# A helical minibinder against Floccifex cytidine deaminase

The starting design was an 88-residue minibinder that laid its first and fourth helices against cytidine deaminase from Floccifex. All structures and binding effects described here came from computation, and none was measured.

Target sequence: MFEKLMALLENSYSPYSHFRVSSIVVMKDGKEFSGVNIENASYGATICAERVAIFSAIASGYKPYDFEKIYVLCDSQQIQPSCFVCRQVMSEMFEKDKEVVWFSNTGESVTYRICDLCPYPFGSQCLE

Starting binder sequence: SPSPREVLRRLLEDLRWDIPRLARHYKGAPEKAETIREMLRLADEMARALEGGDARAIRRAFERFAAIAPELPEIVYQVRMGIERYEQ

The two are predicted to dock like this:
């Protein structure tokens, strides 16, 4: 997994921050989908690697709760957590007990449950 | 399970990741630098107010932070919810 994530970094579009991120989601049937960060000059239009990978799976016909695990690598010696937009997206798409793994570029990693990343998820009940 | 104070403390700590991401993105845009410094100052103000148990000071600093951080909507939402739980 680490080597796949490192190789994906070459596809990052990060001309503003120069900070590369890659992600791979693994589906319950074993299919994998990849993502890299795609920056925009307007920060709010940037798409994180995690969301590219997740949305690619949905666009291929998968549904929420078809996800088994997500891996994220930041091109940094320090492990960095996913941003809160990505945590909100993961909280909607993944079952609570599924896990995210965050890698550094040296191969160090930490693992968290999705339910521990977003303490106040904005769920569908908030739109009633 | 963690107390509302501990959840809010962790959320305020996580601002230390989201604000620097914004700073890296805008490092070539000096007109953003003052606003980003103010975001950092307000995040520190909220953290100090939480240590002192001063919910009104947390709320005041948060409203100022939210007004200048439209590019960080999800962490702003989380901190708002954390403050509401803490104020109970």
């Amino acid at each position: 997994m680490f080597e796949k994530l490192m190789a994906l970094l070459e596809n990052s579009y990060s001309p503003y921050s120069h900070f590369r991120v890659s992600s791979i989601v693994v589906m319950k049937d074993g299919k994998e989908f990849s993502g890299v960060n795609i920056e925009n000059a307007s920060y709010g239009a940037t798409i994180c690697a995690e969301r590219v990978a997740i949305f690619s799976a949905i666009a291929s016909g998968y549904k929420p709760y078809d996800f088994e695990k997500i891996y994220v690598l930041c091109d940094s010696q320090q492990i960095q957590p996913s941003c809160f937009v990505c945590r909100q997206v993961m909280s909607e798409m993944f079952e609570k007990d599924k896990e995210v793994v965050w890698f550094s570029n040296t191969g160090e990693s930490v693992t968290y449950r999705i339910c521990d990343l977003c303490p106040y998820p904005f769920g569908s009940q908030c739109l009633e | 399970s963690p107390s509302p104070r501990e959840v809010l403390r962790r959320l305020l700590e996580d601002l230390r990741w989201d604000i620097p991401r914004l700073a890296r993105h805008y490092k070539g845009a000096p007109e953003k630098a003052e606003t980003i410094r103010e975001m950092l100052r307000l995040a520190d103000e909220m953290a100090r107010a939480l240590e002192g148990g001063d919910a009104r000071a947390i709320r005041r600093a948060f409203e100022r932070f939210a007004a200048i951080a439209p590019e960080l909507p999800e962490i702003v939402y989380q901190v708002r919810m954390g403050i509401e739980r803490y104020e109970q």

Along helix 1, the binder's Val7 and Leu11 rested on the target's Pro119 and Tyr120, and Asp14 formed a salt bridge with target Arg87. Farther along, Trp17 and Arg21 met the loop around target Pro81, while Leu22, His25 and Tyr26 gathered at target Tyr43. Helix 4 ran across the target's Phe84, Val85, Gln88, Tyr120 and Phe122.

Each candidate carried one mutation in the binder and was compared with the baseline, the best design up to that point.

## p.Arg24Leu

Replacing Arg24 with leucine in helix 1 was computed to be neutral. The arginine had only grazed the target's Tyr16, Ser17, Phe19 and Gln80, and the leucine settled against Ser17. This small gain at the rim apparently mattered little, and the baseline stood.

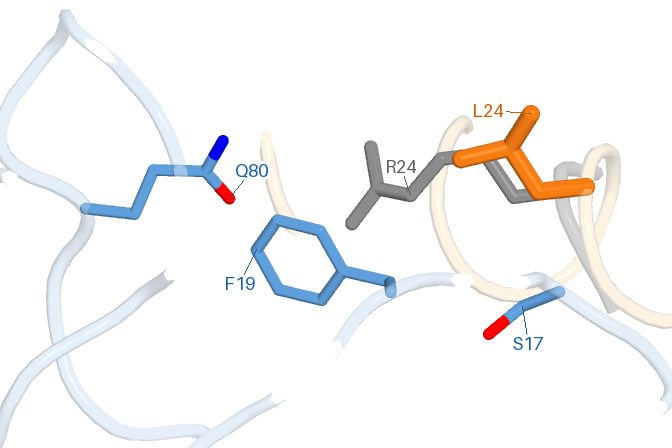
The p.Arg24Leu mutation, with the old side chain in gray, the new one in orange, and target Ser17, Phe19 and Gln80 in blue. In every panel, a dashed line is a polar contact in that particular model; the text counts only contacts that most of the models share.

## p.Tyr26Leu

Leucine in place of Tyr26 was predicted to weaken binding. The tyrosine had lain against target Tyr43 and hydrogen-bonded to its backbone, whereas leucine, shorter and without a hydroxyl, found no lasting contact. Nearby, binder His25 picked up target Glu39 but lost its bond to the Ala41 backbone, and binder Glu74 left target Gln88. Tyrosine stayed.

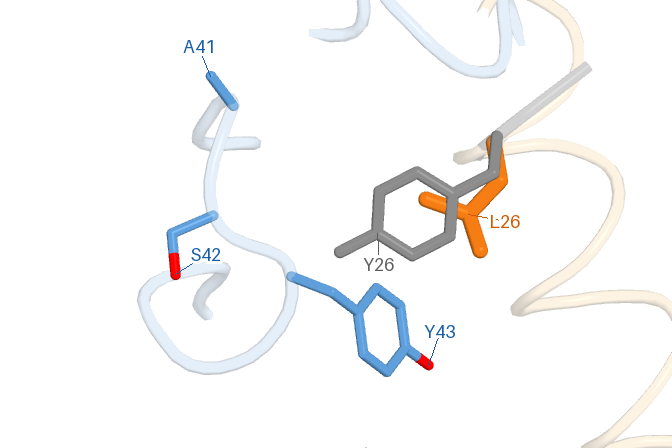
The p.Tyr26Leu mutation beside target Ala41, Ser42 and Tyr43.

## p.Arg85Val

With valine replacing Arg85 in helix 4, the candidate scored level with the baseline. Both side chains leaned on target Tyr120, which suggests that this contact needed neither length nor positive charge. The mutation was not kept.

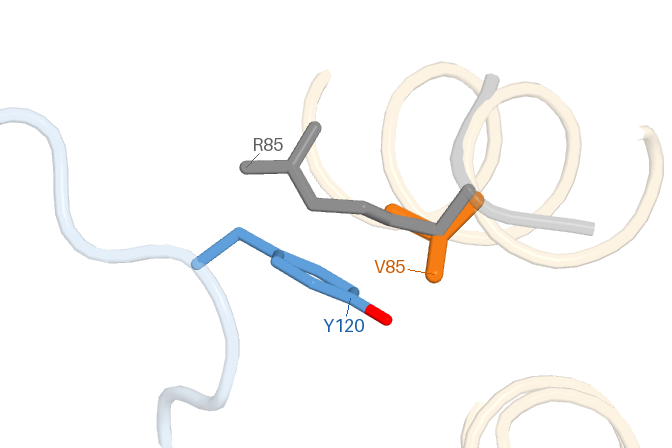
The p.Arg85Val mutation next to target Tyr120.

## p.Glu71Lys

Reversing the charge at Glu71, in a binder loop, was computed to be unfavorable. Glutamate had rested against target Tyr43, but lysine held on to nothing. New contacts from binder Asp18 to target Cys83 and from binder His25 to target Ala41 evidently did not make up the loss, so glutamate remained.

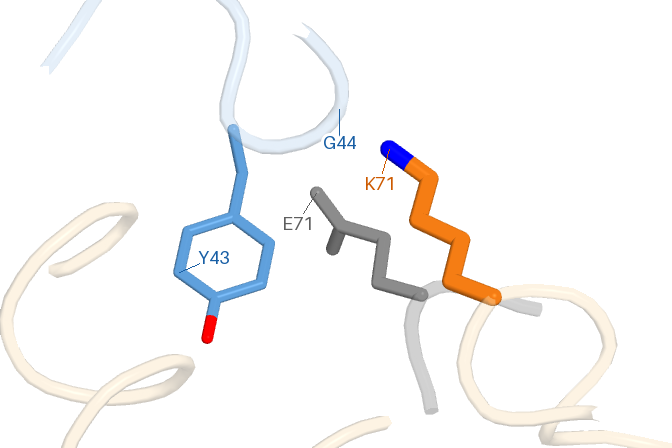
The p.Glu71Lys mutation near target Tyr43 and Gly44.

## p.Tyr26Arg

The candidate with arginine at position 26 scored below the baseline and was set aside. Its placement on the target was too uncertain for contacts to be read. Arginine can donate hydrogen bonds, but it plausibly made a poor substitute for the rigid ring that had met target Tyr43.

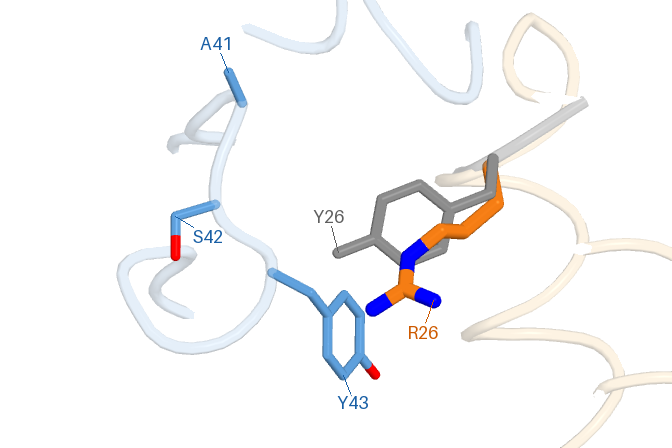
The p.Tyr26Arg mutation with target Ala41, Ser42 and Tyr43.

## p.Val7Leu

Enlarging Val7 to leucine left predicted binding about the same. Valine had touched both Pro119 and Tyr120 of the target, while leucine touched only the proline. Binder Leu11 and helix 4 also covered Tyr120, which may have softened the loss. Valine was retained.

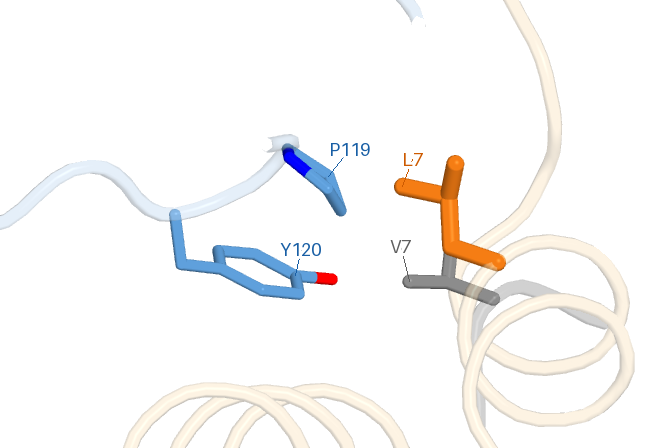
The p.Val7Leu mutation at target Pro119 and Tyr120.

## p.Leu22Phe

Phenylalanine at position 22 was computed to be neither favorable nor unfavorable. Like the leucine before it, it sat against target Tyr43, and binder Leu72 now reached that residue too. Either hydrophobic side chain seemed to serve, and the baseline did not change.

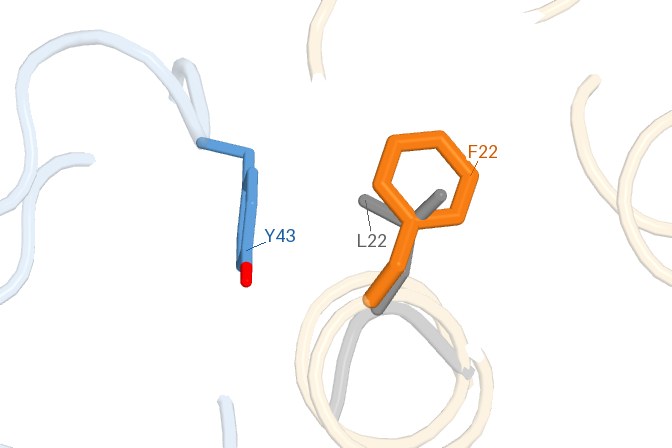
The p.Leu22Phe mutation beside target Tyr43.

## p.Arg21Glu

Exchanging Arg21 for glutamate was predicted to weaken binding. Arginine had hydrogen-bonded to the backbone of target Pro81 and lain along Cys83; glutamate merely brushed target Tyr43. Proline's backbone offers only a carbonyl acceptor, so a carboxylate probably had nothing to bond with. Binder Asp18 and His25 gained contacts with target Cys83 and Ala41 respectively, while binder Glu74 lost target Gln88. The candidate was dropped.

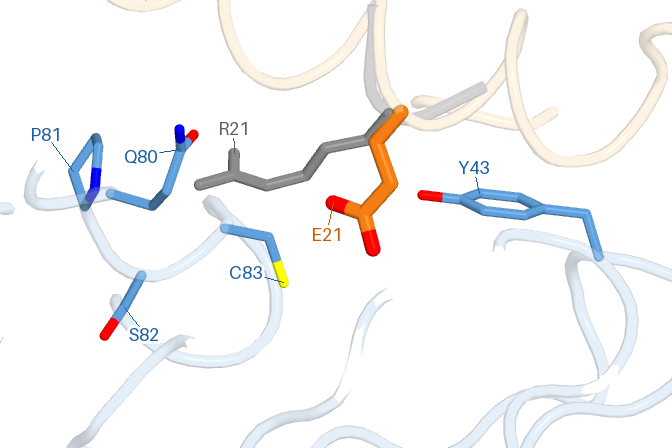
The p.Arg21Glu mutation with target Tyr43 and the loop from Gln80 to Cys83.

## p.Asp14Glu

Lengthening Asp14 to glutamate was computed to be favorable. Both acids lay against target Phe84 and formed the salt bridge with Arg87, and the only added contact was a distant one, from binder His25 to target Glu39. The extra methylene may have let the charges pair with less strain, though the contacts alone did not show that. This candidate became the baseline.

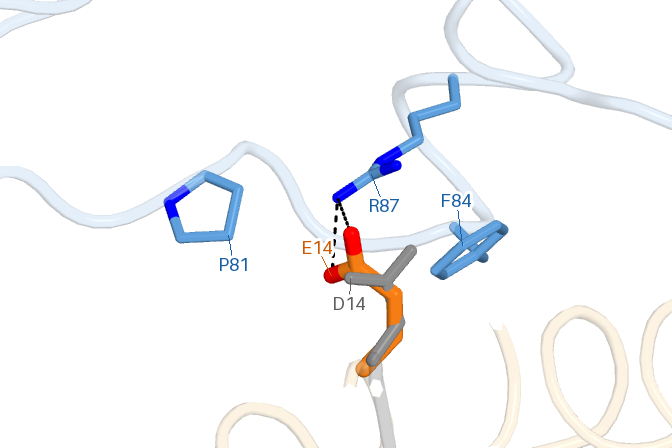
The p.Asp14Glu mutation among target Pro81, Phe84 and Arg87.

## p.His25Trp

Tryptophan in place of His25 scored far below the new baseline. Histidine had nestled among the target's Tyr16, Glu39 and Tyr43, hydrogen-bonding to the backbones of Asn40 and Ala41. Tryptophan spread farther, onto target Ser17, Ala41 and Thr46, and binder Tyr77 gained target Tyr120. Yet the bond to Ala41 vanished, and binder Tyr26 lost its whole hold on target Tyr43. The larger ring seemed to buy surface at the cost of precise bonds, and histidine stayed.

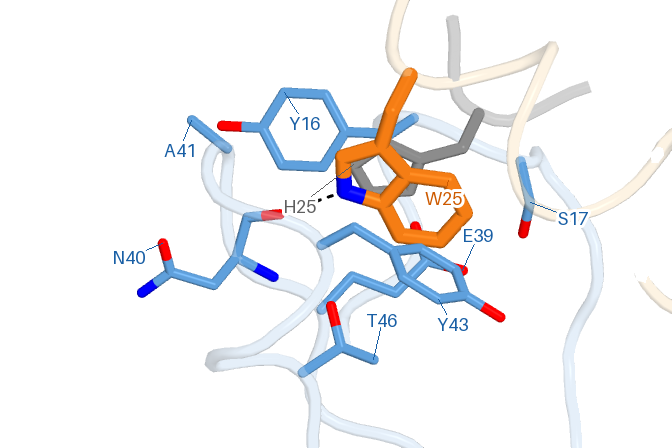
The p.His25Trp mutation surrounded by target Tyr16, Ser17, Glu39, Asn40, Ala41, Tyr43 and Thr46.

## p.Arg21His

Histidine at position 21 was predicted to weaken binding sharply. It lay against target Phe19, giving up arginine's contacts with Pro81 and Cys83. Binder Trp17 also lost target Gln78, and binder His25 lost target Glu39. Together with the glutamate result, this suggested that the site needed a hydrogen-bond donor with arginine's reach. Arginine remained.

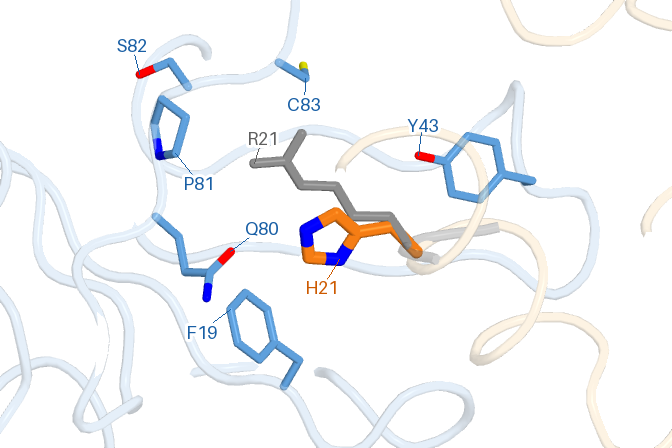
The p.Arg21His mutation with target Phe19, Tyr43 and the loop from Gln80 to Cys83.

## p.Tyr26Val

Shrinking Tyr26 to valine was computed to be highly unfavorable. Valine kept no hold on target Tyr43, and binder His25 again lost its bond to the target's Ala41 backbone, although binder Tyr77 gained target Tyr120. With leucine and arginine also falling short, tyrosine's combination of ring and hydroxyl looked like the important feature, and it was kept.

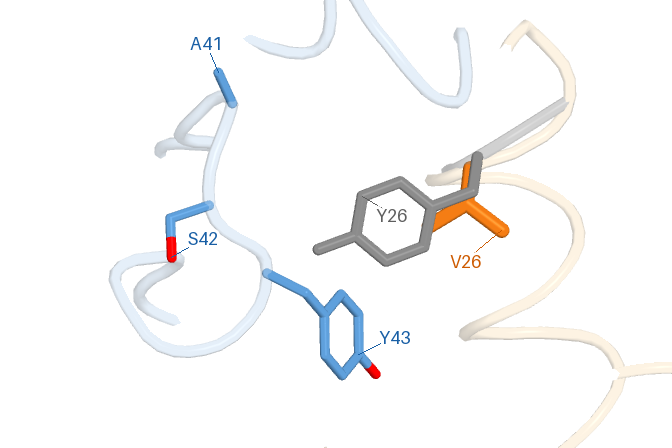
The p.Tyr26Val mutation near target Ala41, Ser42 and Tyr43.

## p.Gly82Lys

Introducing lysine at Gly82, in helix 4, gave a candidate that scored far below the baseline. Glycine had only skimmed target Tyr120, and lysine made no stable contact. The losses came in helix 1, where Val7 left target Pro119 and Leu11 left both Pro119 and Tyr120. Meanwhile, binder Glu14, Arg24 and Lys27 added contacts with target Arg87, Phe19 and the Ser17 backbone respectively. The bulky side chain had apparently shifted the whole binder, and the mutation was discarded.

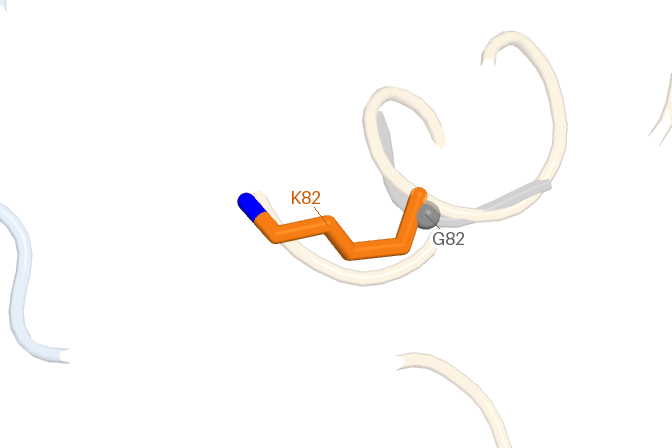
The p.Gly82Lys mutation, with the old binder laid onto the new pose and no target residue near enough to draw.

## p.Gly82Ala

Alanine at the same position was predicted to weaken binding. Like glycine, it scarcely reached target Tyr120, but binder Leu11 lost its contact with that ring. Alanine normally suits a helix better than glycine does, so the likely problem was space: even a methyl group may have hindered a close approach. Glycine stayed.

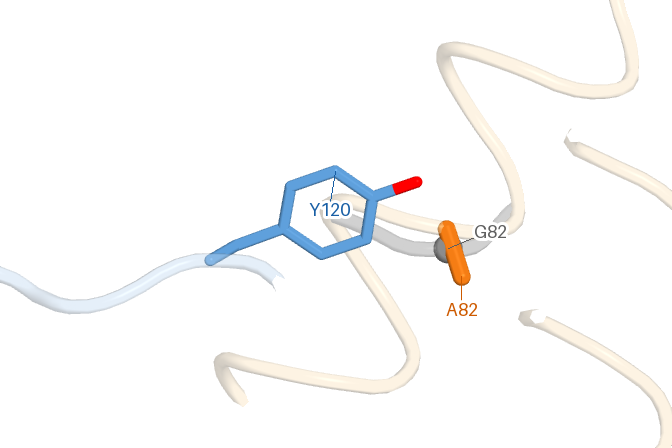
The p.Gly82Ala mutation beside target Tyr120.

## p.Glu14Leu

Swapping Glu14 for leucine was computed to be strongly unfavorable. No reliable arrangement of the complex emerged, so the new contacts could not be judged. Leucine could not form the salt bridge that both aspartate and glutamate had made with target Arg87, and that was the probable cause. Glutamate was retained.

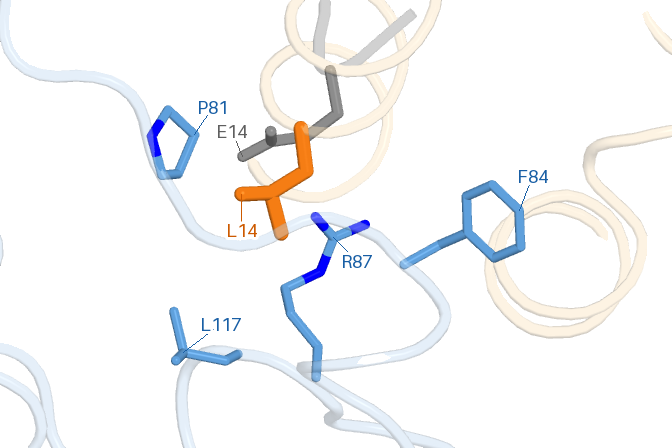
The p.Glu14Leu mutation with target Pro81, Phe84, Arg87 and Leu117.

## p.Glu74Met

Methionine in place of Glu74, in helix 4, was predicted to strengthen binding. It touched the same target residues as glutamate had: Phe84, Val85 and Gln88. That patch was largely nonpolar, and the glutamate had formed no salt bridge there. A flexible, uncharged side chain could presumably cover it without the cost of stripping water from a charge. The mutation joined p.Asp14Glu in the baseline.

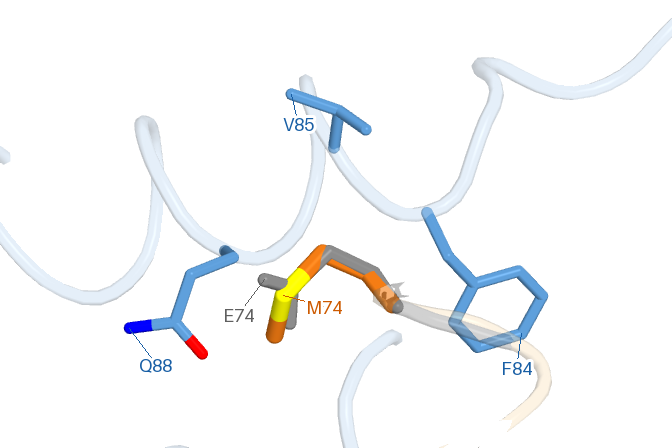
The p.Glu74Met mutation against target Phe84, Val85 and Gln88.

## p.Asp18Glu

With Asp18 extended to glutamate in helix 1, the candidate scored above the baseline. Aspartate had hardly reached target Phe84. Glutamate lay against both Cys83 and Phe84 and hydrogen-bonded to the Phe84 backbone. That residue sat at the start of a target helix, where exposed backbone NH groups often welcome a carboxylate, so the added reach likely explained the gain. This mutation was carried forward too.

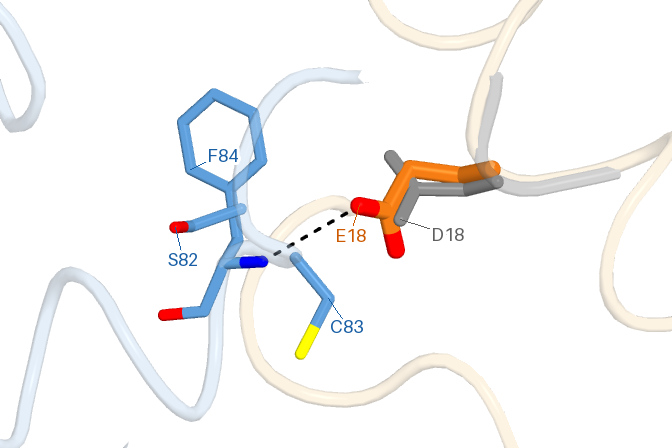
The p.Asp18Glu mutation at target Ser82, Cys83 and Phe84.

## p.Ile58Val

Trimming Ile58 to valine made no appreciable difference to predicted binding. The position lay in helix 3, and neither side chain engaged the target, so the missing methyl group had little chance to affect the interface. The baseline was unchanged.

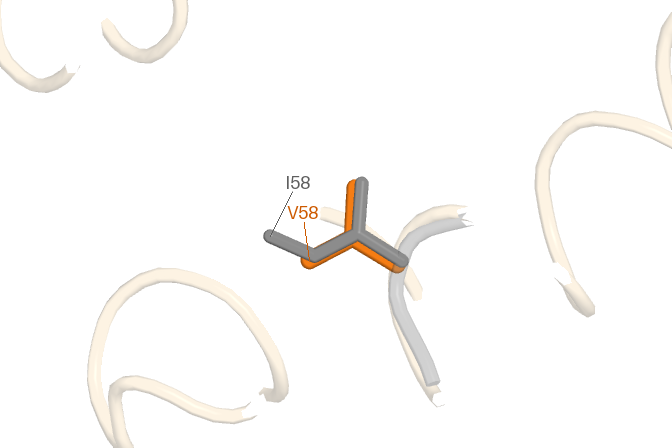
The p.Ile58Val mutation, with no target residue close enough to be shown.

## p.Val7Ile

Isoleucine at position 7 scored on a par with the baseline. It preserved valine's contacts with target Pro119 and Tyr120. As with leucine, a slightly larger aliphatic side chain seemed to fit without adding anything, and valine stayed.

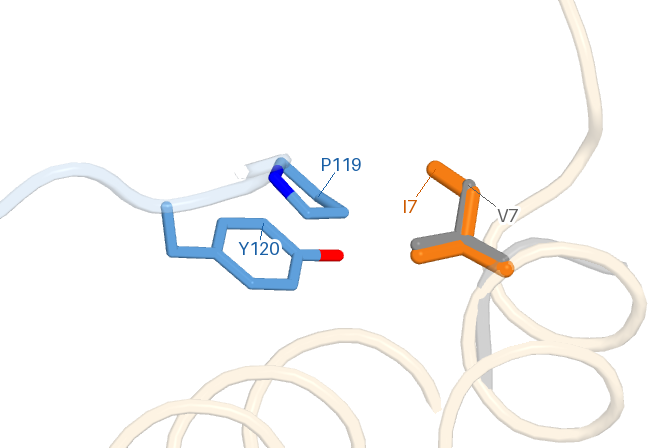
The p.Val7Ile mutation at target Pro119 and Tyr120.

## The design with p.Asp14Glu, p.Asp18Glu and p.Glu74Met

The best design carried these three mutations and scored far above the starting design, with a confidently predicted interface. All three positions touched target Phe84. In this model, binder Glu71 also hydrogen-bonded to the backbones of target Tyr43 and Gly44, while binder Arg21 kept its bond to target Pro81 but no longer lay along Cys83.

Final binder sequence: SPSPREVLRRLLEELRWEIPRLARHYKGAPEKAETIREMLRLADEMARALEGGDARAIRRAFERFAAIAPELPMIVYQVRMGIERYEQ

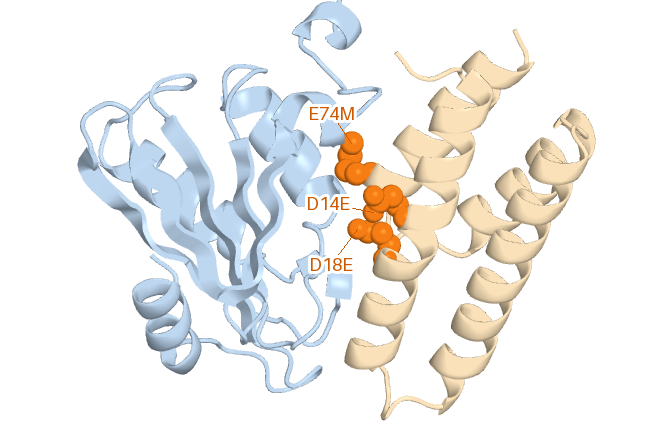
The whole final complex, with the target in pale blue, the binder in pale orange, and side chains that differ from the start as orange spheres.

## What this target wanted from a binder

Around the target's Phe84, the predictions favored chemistry matched to each partner. That meant glutamate at binder position 14 for Arg87, glutamate at 18 to reach the Phe84 backbone, and methionine at 74 over the largely nonpolar patch. They also favored the long donor Arg21 for the target's Pro81 carbonyl.

Around the target's Tyr43, they favored keeping the binder's compact His25, its aromatic, hydrogen-bonding Tyr26, and its Glu71, with a hydrophobic residue at 22. At the target's Pro119 and Tyr120, they favored an aliphatic residue at binder position 7 and glycine at 82, which seemed to leave room for binder Leu11 to settle. Binder Trp17, Ile75, Tyr77, Gln78 and Met81 also lined the interface but, like Leu11, were never varied. Positions 24, 58 and 85 tolerated the changes tried.

The predictions argued against removing the acid at binder position 14, reversing the charge at 21 or 71, shortening 21, enlarging 25, replacing the tyrosine at 26, or adding a side chain at 82. Touching more of the target was no assurance of stronger predicted binding when it came at the expense of well-placed backbone hydrogen bonds.